# Designing a nanobody against a glutathione S-transferase N-terminal domain-containing protein

The target was a glutathione S-transferase N-terminal domain-containing protein from Motiliproteus.

Target sequence: MKSVRRALGLGVSVLETLVPRNRKRTLKGLSLYHYPACPYCLRVRFAMHRLGVAVECRDIDRRRRWREQLEGEGGKVQVPCLRIAGGDGDVWLYESAAIVDYLQARAREEGR

Starting nanobody, numbered sequentially along the chain: EVQLVESGGGLVQAGGSLRLSCVASGIIVETRLMAWYRQPPGNERDWVATIYRESISYADSVKGRFTVSRDNAKNTLYLQMNSLEPEDTATYYCWDDRGKIWGQGTLVTVSS

Predicted structure:
């Protein structure tokens, strides 16, 4: 357990350092609920690196309050989940593919 | 210019059903994160549901009773409301996340 999972985490970190970098842009009003070893969450994090964007990350295994917010306000304990500042209340977006598409659209618009 | 026009509201007896529509212009609904909100009389606007791509989320108070869908050919978002209760009485609004735009709202009154 310990060696393989740690090696996978290190492998992802090495991959992130090998990808060409531009200055990161923080996308305001967004929070990503995740835990680091989750494969679908890694898909989202890799997409953020590729897009050159940063989003506040909330590790649901590190802080109980993040898991409680995800369940109570988002409606289910499922990661990855993107919390988006909305009109009169935050919007919760699940599914890694949808999250990646949303971030890609936001990066295009904000890069103008 | 983005415009969202809600319709389908009206007076309905408790236990009844209504279908709300949100016709959009200036955007393509299929590509947008869209949401439904509602504002009960004398209260703040509350999040009801979100749809983006294939991801749909609901507030706990409406789960199992309300269903969001869209018709891409008509560029229209729908909210099917079943098993209506007097507490569902509110003005219902459509929201475009990217544009930060509300529609004018459509009033739903549920009589006991």
């Amino acid at each position: 357990m310990k060696s393989v999972r740690r090696a996978l985490g290190l492998g992802v970190s090495v991959l992130e350092t090998l990808v060409p970098r531009n200055r990161k842009r923080t996308l305001k009003g967004l929070s990503l609920y995740h835990y680091p070893a989750c494969p679908y969450c890694l898909r989202v994090r890799f997409a953020m690196h590729r897009l050159g964007v940063a989003v506040e990350c909330r590790d649901i295994d590190r802080r109980r309050r993040w898991r409680e917010q995800l369940e109570g306000e988002g409606g289910k304990v499922q990661v990855p989940c993107l919390r988006i500042a909305g009109g009169d209340g935050d919007v919760w977006l699940y599914e890694s593919a949808a999250i990646v598409d949303y971030l890609q659209a936001r990066a295009r618009e904000e890069g103008r | 210019e983005v415009q969202l026009v809600e319709s389908g509201g009206g007076l309905v007896q408790a236990g009844g059903s209504l279908r709300l529509s949100c016709v959009a212009s200036g955007i393509i609904v299929e590509t947008r994160l869209m949401a439904w909100y509602r504002q009960p009389p004398g209260n703040e606007r509350d999040w009801v549901a979100t749809i983006y791509r294939e991801s749909i989320s609901y507030a706990d108070s409406v789960k199992g009773r309300f269903t969001v869908s869209r018709d891409n050919a008509k560029n229209t978002l729908y909210l099917q409301m079943n098993s209506l209760e007097p507490e569902d009485t509110a003005t219902y609004y459509c929201w475009d996340d990217r544009g930060k735009i509300w529609g004018q709202g459509t009033l739903v009154t549920v009589s006991s």

All structures and outcomes here were predicted by computation, and none was measured.

## Trial 1: L33S

L33S, in CDR1, was expected to reduce affinity sharply relative to the starting design, the first parent. Leu33 had rested against target Val91, on a strand, and Tyr102, on a helix. With serine, no reliable binding pose emerged, probably because a small polar side chain could not cover this hydrophobic patch.

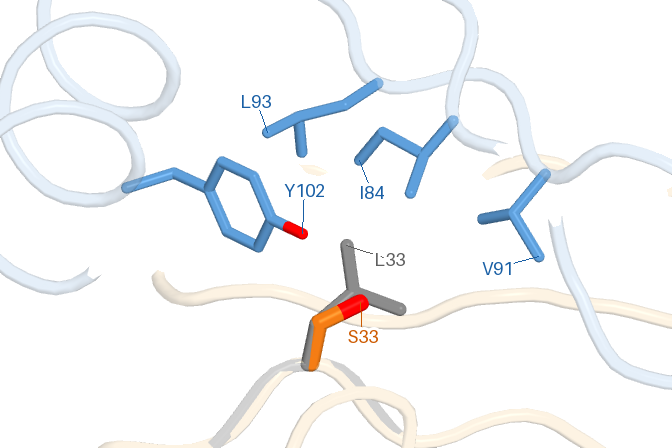
L33S overlaid on the parent's pose near target Val91 and Tyr102, with the old side chain gray, the new one orange and target residues blue. The close-ups each come from a single predicted structure, whose polar contacts are dashed; the text follows the consensus of the predictions, so the two can differ.

## Trial 2: S55Q and D97N

Together, S55Q in CDR2 and D97N in CDR3 were expected to reduce affinity greatly. Ser55 had hydrogen-bonded to the backbone of target Tyr94, while Asp97 had packed against target Tyr102 and hydrogen-bonded to it. The variant could not be placed with confidence. Glutamine added length and asparagine removed a charge, but their effects could not be separated.

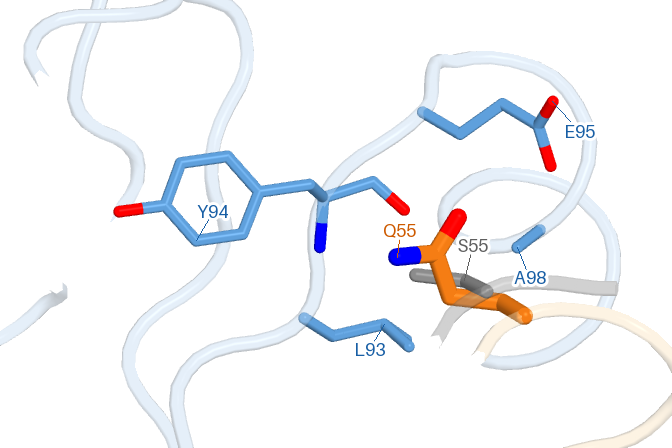
S55Q beside target Leu93, Tyr94, Glu95 and Ala98.

## Trial 3: K100M

The CDR3 substitution K100M was expected to reduce affinity severely. Lys100 had donated a hydrogen bond to the backbone of target Ala85, in a loop. Methionine has similar reach but neither the charge nor a side-chain donor, which may be why the pose became uncertain.

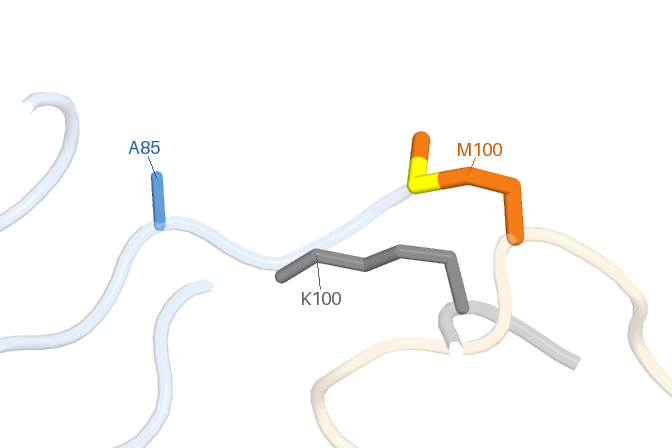
K100M beside target Ala85.

## Trial 4: G99T

G99T, also in CDR3, was expected to enhance affinity and gave a new parent. Neither glycine nor threonine made a lasting target contact, but the interface shifted elsewhere. Binder Tyr37 gained a hydrogen bond to the backbone of target Gly87, and binder Trp47 and Ser57 settled against target Val91 and Tyr94, respectively. Binder Thr50 lost its contact with Val91, and Lys100 its bond to Ala85, so that bond alone could hardly explain trial 3. Threonine may have helped by restricting CDR3 flexibility.

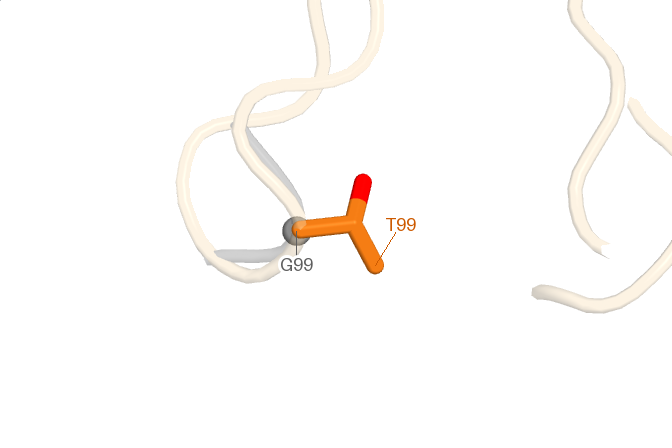
G99T, with no target residue near enough to draw.

## Trial 5: M34I

With M34I in CDR1, affinity was expected to be enhanced, and the substitution was carried forward. Position 34 had no persistent target contact before or after, although binder Ser55 now packed against target Glu95. This position usually faces the nanobody core, so branched isoleucine might have steadied the nearby binding residues. The contacts did not establish a cause.

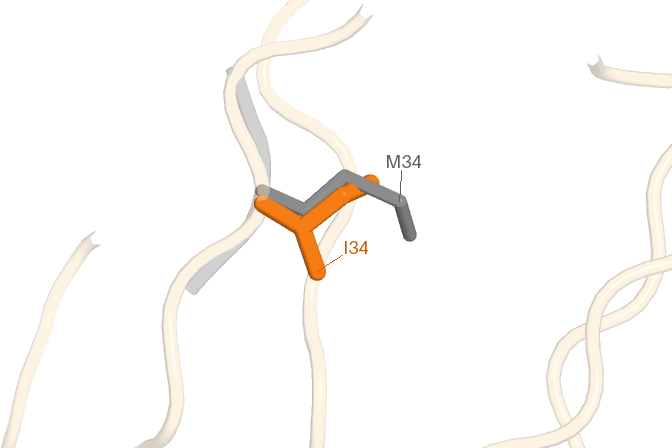
M34I, with no target residue in drawing range.

## Trial 6: I56T and K100R

Pairing I56T in CDR2 with K100R in CDR3 was expected to enhance affinity, and both entered the parent. Neither residue at position 56 engaged the target steadily. Lys100 had also lacked a steady partner, whereas Arg100 hydrogen-bonded to the backbone of target Gly86. Arginine's reach and multiple donors plausibly suited this loop, though neither substitution could be credited alone.

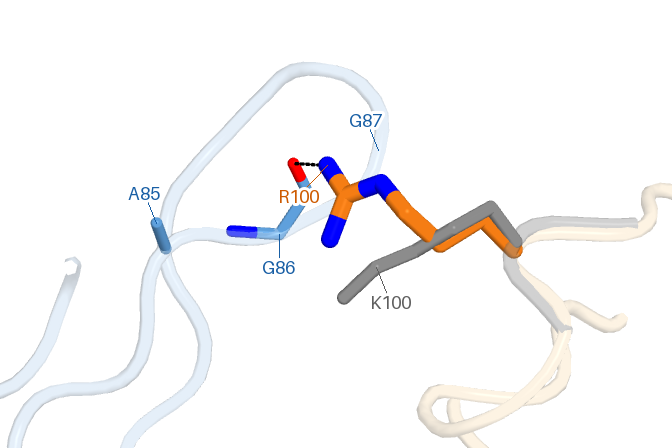
K100R beside target Ala85, Gly86 and Gly87.

## Trial 7: W95H

W95H, at the base of CDR3, was expected to reduce affinity by a wide margin, so the parent stayed. Trp95 had lain against target Gly86 and Gly87, but histidine kept no stable contact. Binder Tyr37 and Arg100 also lost hydrogen bonds to this loop, and binder Trp102 lost its packing on Gly87. Glycines leave the backbone exposed, and the broad indole ring probably gave it a platform that supported the neighboring contacts.

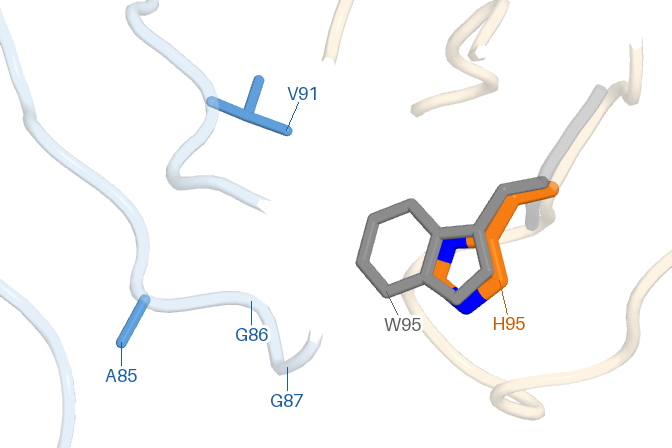
W95H near target Ala85, Gly86, Gly87 and Val91.

## Trial 8: D97L

For D97L, the expectation was greatly reduced affinity. Leucine removed the carboxylate of Asp97, the residue that had hydrogen-bonded to target Tyr102, and no dependable pose remained. Nonpolar bulk apparently could not replace this polar partner. Asparagine had also fared poorly here, but only alongside another substitution.

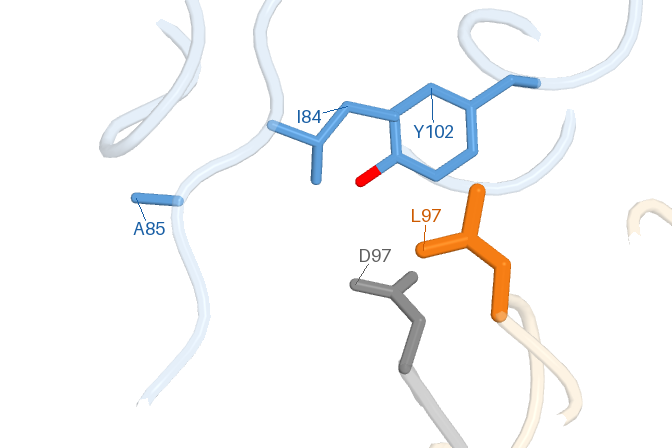
D97L near target Ile84, Ala85 and Tyr102.

## Trial 9: Y52K and S55L

Y52K and S55L, both in CDR2, were expected to reduce affinity steeply. In the parent, Tyr52 packed against target Leu93, Ala98, Asp101 and Tyr102 and hydrogen-bonded to Asp101. Ser55 bonded to the Tyr94 backbone and touched Glu95. The variant's placement was unreliable, and the loss of either the aromatic ring or the small hydroxyl side chain could have been responsible.

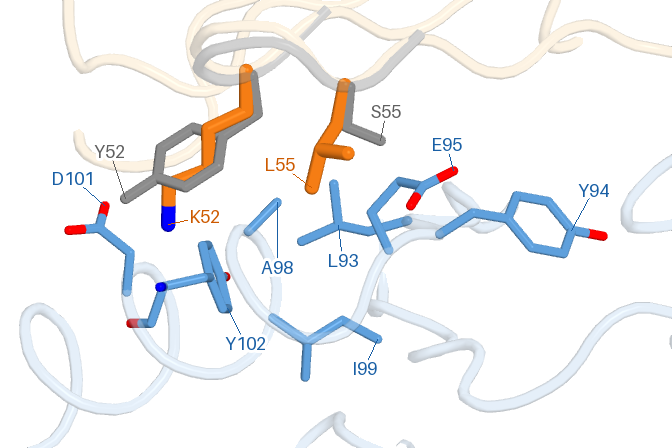
Y52K and S55L overlaid on the parent's pose near target Leu93, Tyr94, Glu95, Asp101 and Tyr102.

## Trial 10: Y52I and S55A

Affinity was expected to be much reduced by Y52I with S55A. The parent's contacts with the target strand, helix and Tyr94 loop gave way to an uncertain pose. Isoleucine preserved hydrophobicity and alanine preserved small size, but both lacked a hydroxyl. Those preserved properties were apparently insufficient at one or both positions.

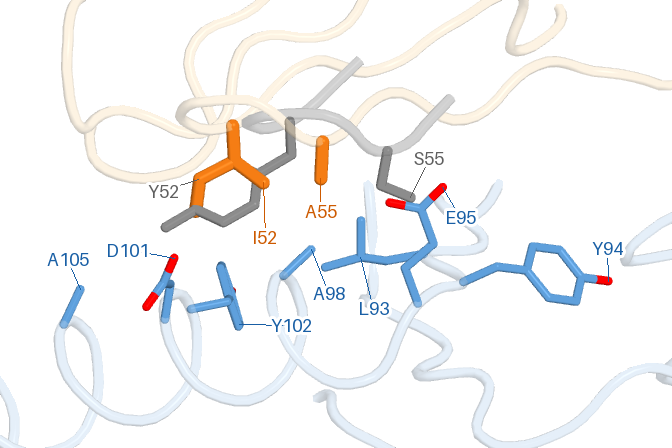
Y52I and S55A near target Leu93, Tyr94, Ala98, Asp101 and Tyr102.

## Trial 11: R100Y

R100Y was expected to reduce affinity and was not kept. Arginine's hydrogen bond to the target Gly86 backbone disappeared, and tyrosine found no steady partner. Taken with K100M, this suggested a preference for a flexible, positively charged side chain here, perhaps because the target loop also carried the acidic Asp88 and Asp90.

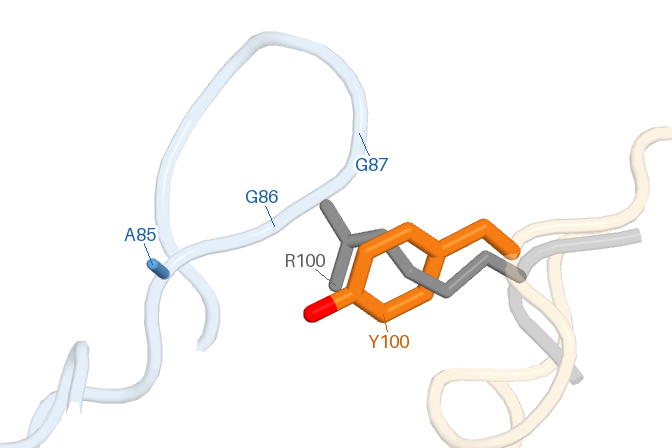
R100Y beside target Ala85, Gly86 and Gly87.

## Trial 12: R53F

In CDR2, R53F was expected to reduce affinity. Arg53 had formed a salt bridge with target Asp101, whereas phenylalanine merely packed against it. Binder Tyr52 also exchanged its hydrogen bond to Asp101 for one to the target Tyr102 backbone. The acidic residue thus lost two polar partners, a likely reason for the decline.

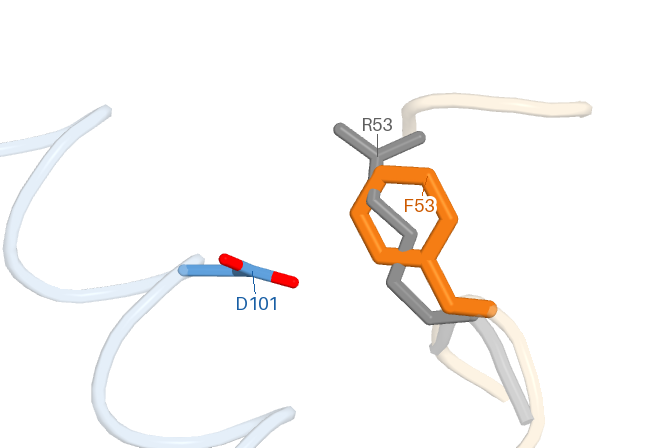
R53F beside target Asp101.

## Trial 13: S55R and S57P

The CDR2 pair S55R and S57P was expected to reduce affinity drastically. Ser55 and Ser57 had hydrogen-bonded to the backbones of target Tyr94 and Trp92, and had packed on Glu95 and Tyr94, respectively. No convincing pose was found afterward. Arginine may have crowded the site, or proline, which lacks a backbone NH, may have disrupted the pairing with the target strand.

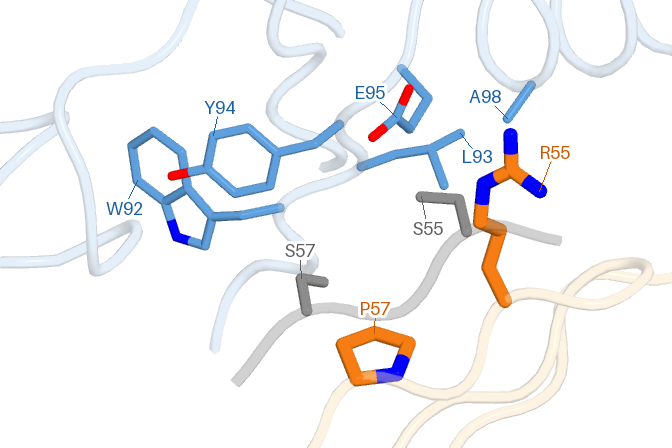
S55R and S57P along target Trp92, Leu93, Tyr94 and Glu95.

## Trial 14: S55K

S55K alone was expected to reduce affinity heavily. Although lysine might have complemented target Glu95, the complex became uncertain without serine's close approach to that residue and the Tyr94 backbone. Every variant that changed Ser55, including the one with alanine, fared poorly, consistent with a need for both small size and a hydroxyl. Only this trial isolated the position.

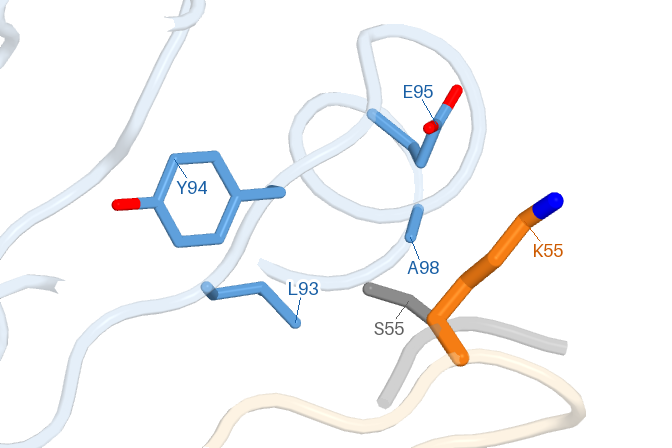
S55K near target Leu93, Tyr94, Glu95 and Ala98.

## Trial 15: A35S and Y52H

Combining A35S in CDR1 with Y52H was expected to reduce affinity greatly. Ala35 had only grazed target Val91, while Tyr52 had spanned Leu93 and the helix. The variant had no trustworthy pose. Histidine's smaller ring may have covered too little surface, although the added polarity at position 35 could also have mattered.

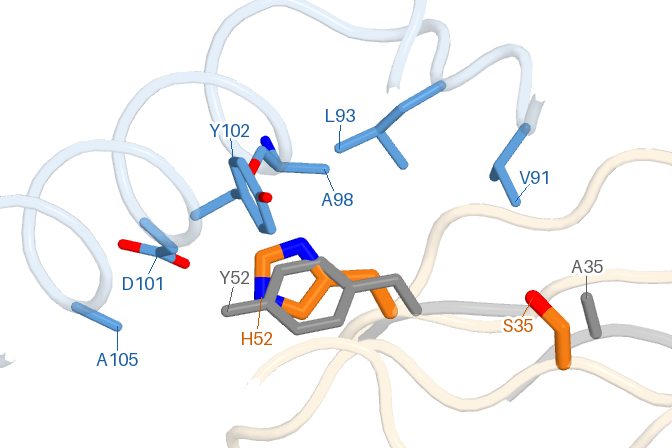
Y52H and A35S near target Val91, Leu93, Asp101 and Tyr102.

## Trial 16: L33T and W95Y

Strongly reduced affinity was expected from L33T with W95Y. Leu33 had covered target Val91 and Tyr102, and Trp95 had supported target Gly86 and Gly87. With both side chains made smaller and more polar, the pose could not be resolved. This agreed with trials 1 and 7, though it did not apportion the loss.

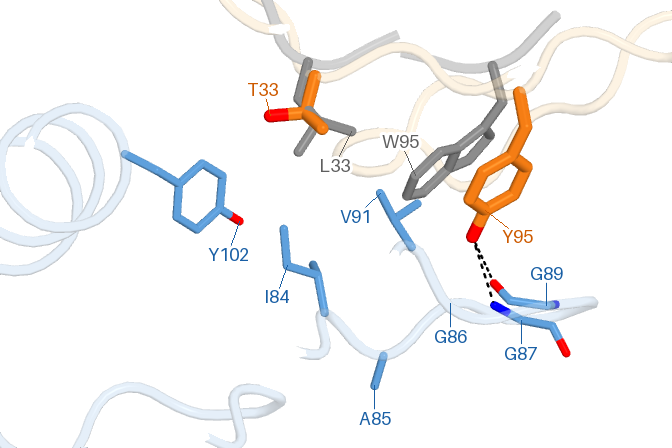
W95Y and L33T near target Gly86, Gly87, Val91 and Tyr102.

## The final design and what the target wants

The best design came from trial 6 and carried M34I, I56T, G99T and K100R. It had a confidently modelled interface and was expected to have much higher affinity than the start.

Final sequence: EVQLVESGGGLVQAGGSLRLSCVASGIIVETRLIAWYRQPPGNERDWVATIYRESTSYADSVKGRFTVSRDNAKNTLYLQMNSLEPEDTATYYCWDDRTRIWGQGTLVTVSS

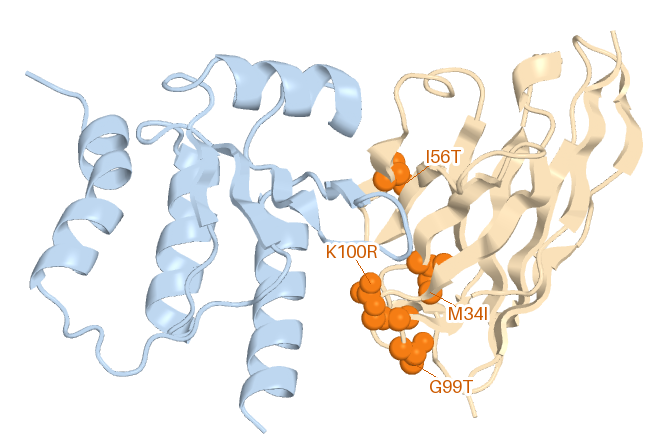
The final complex, with the target pale blue, the binder pale orange and side chains differing from the start as orange spheres.

The predictions favored hydrophobic cover for the target's strand and helix, with binder Leu33 on Val91 and Tyr102 and binder Tyr52 spanning Leu93, Ala98, Asp101 and Tyr102. They also favored matched polar partners: binder Asp97 for Tyr102, Arg53 for Asp101, and small serines at 55 and 57 for the backbone of Tyr94 and Trp92. Tyr52 and Ser57 were only changed in pairs, so their individual importance was less certain.

At the target's glycine-rich loop, the predictions favored a broad ring at binder position 95 and a basic side chain at 100. Binder Tyr37 and Trp102 also met this loop, while Trp47 and Thr50 packed on target Val91. Salt bridges joined binder Arg45 to target Asp88 and binder Arg98 to target Glu109. These six binder positions were never varied.

Overall, the predictions favored preserving this contact set and adjusting residues beside it, as with the branched side chains at 34 and 99. They disfavored shrinking Leu33 or Trp95, enlarging Ser55, and placing uncharged side chains at 53, 97 or 100.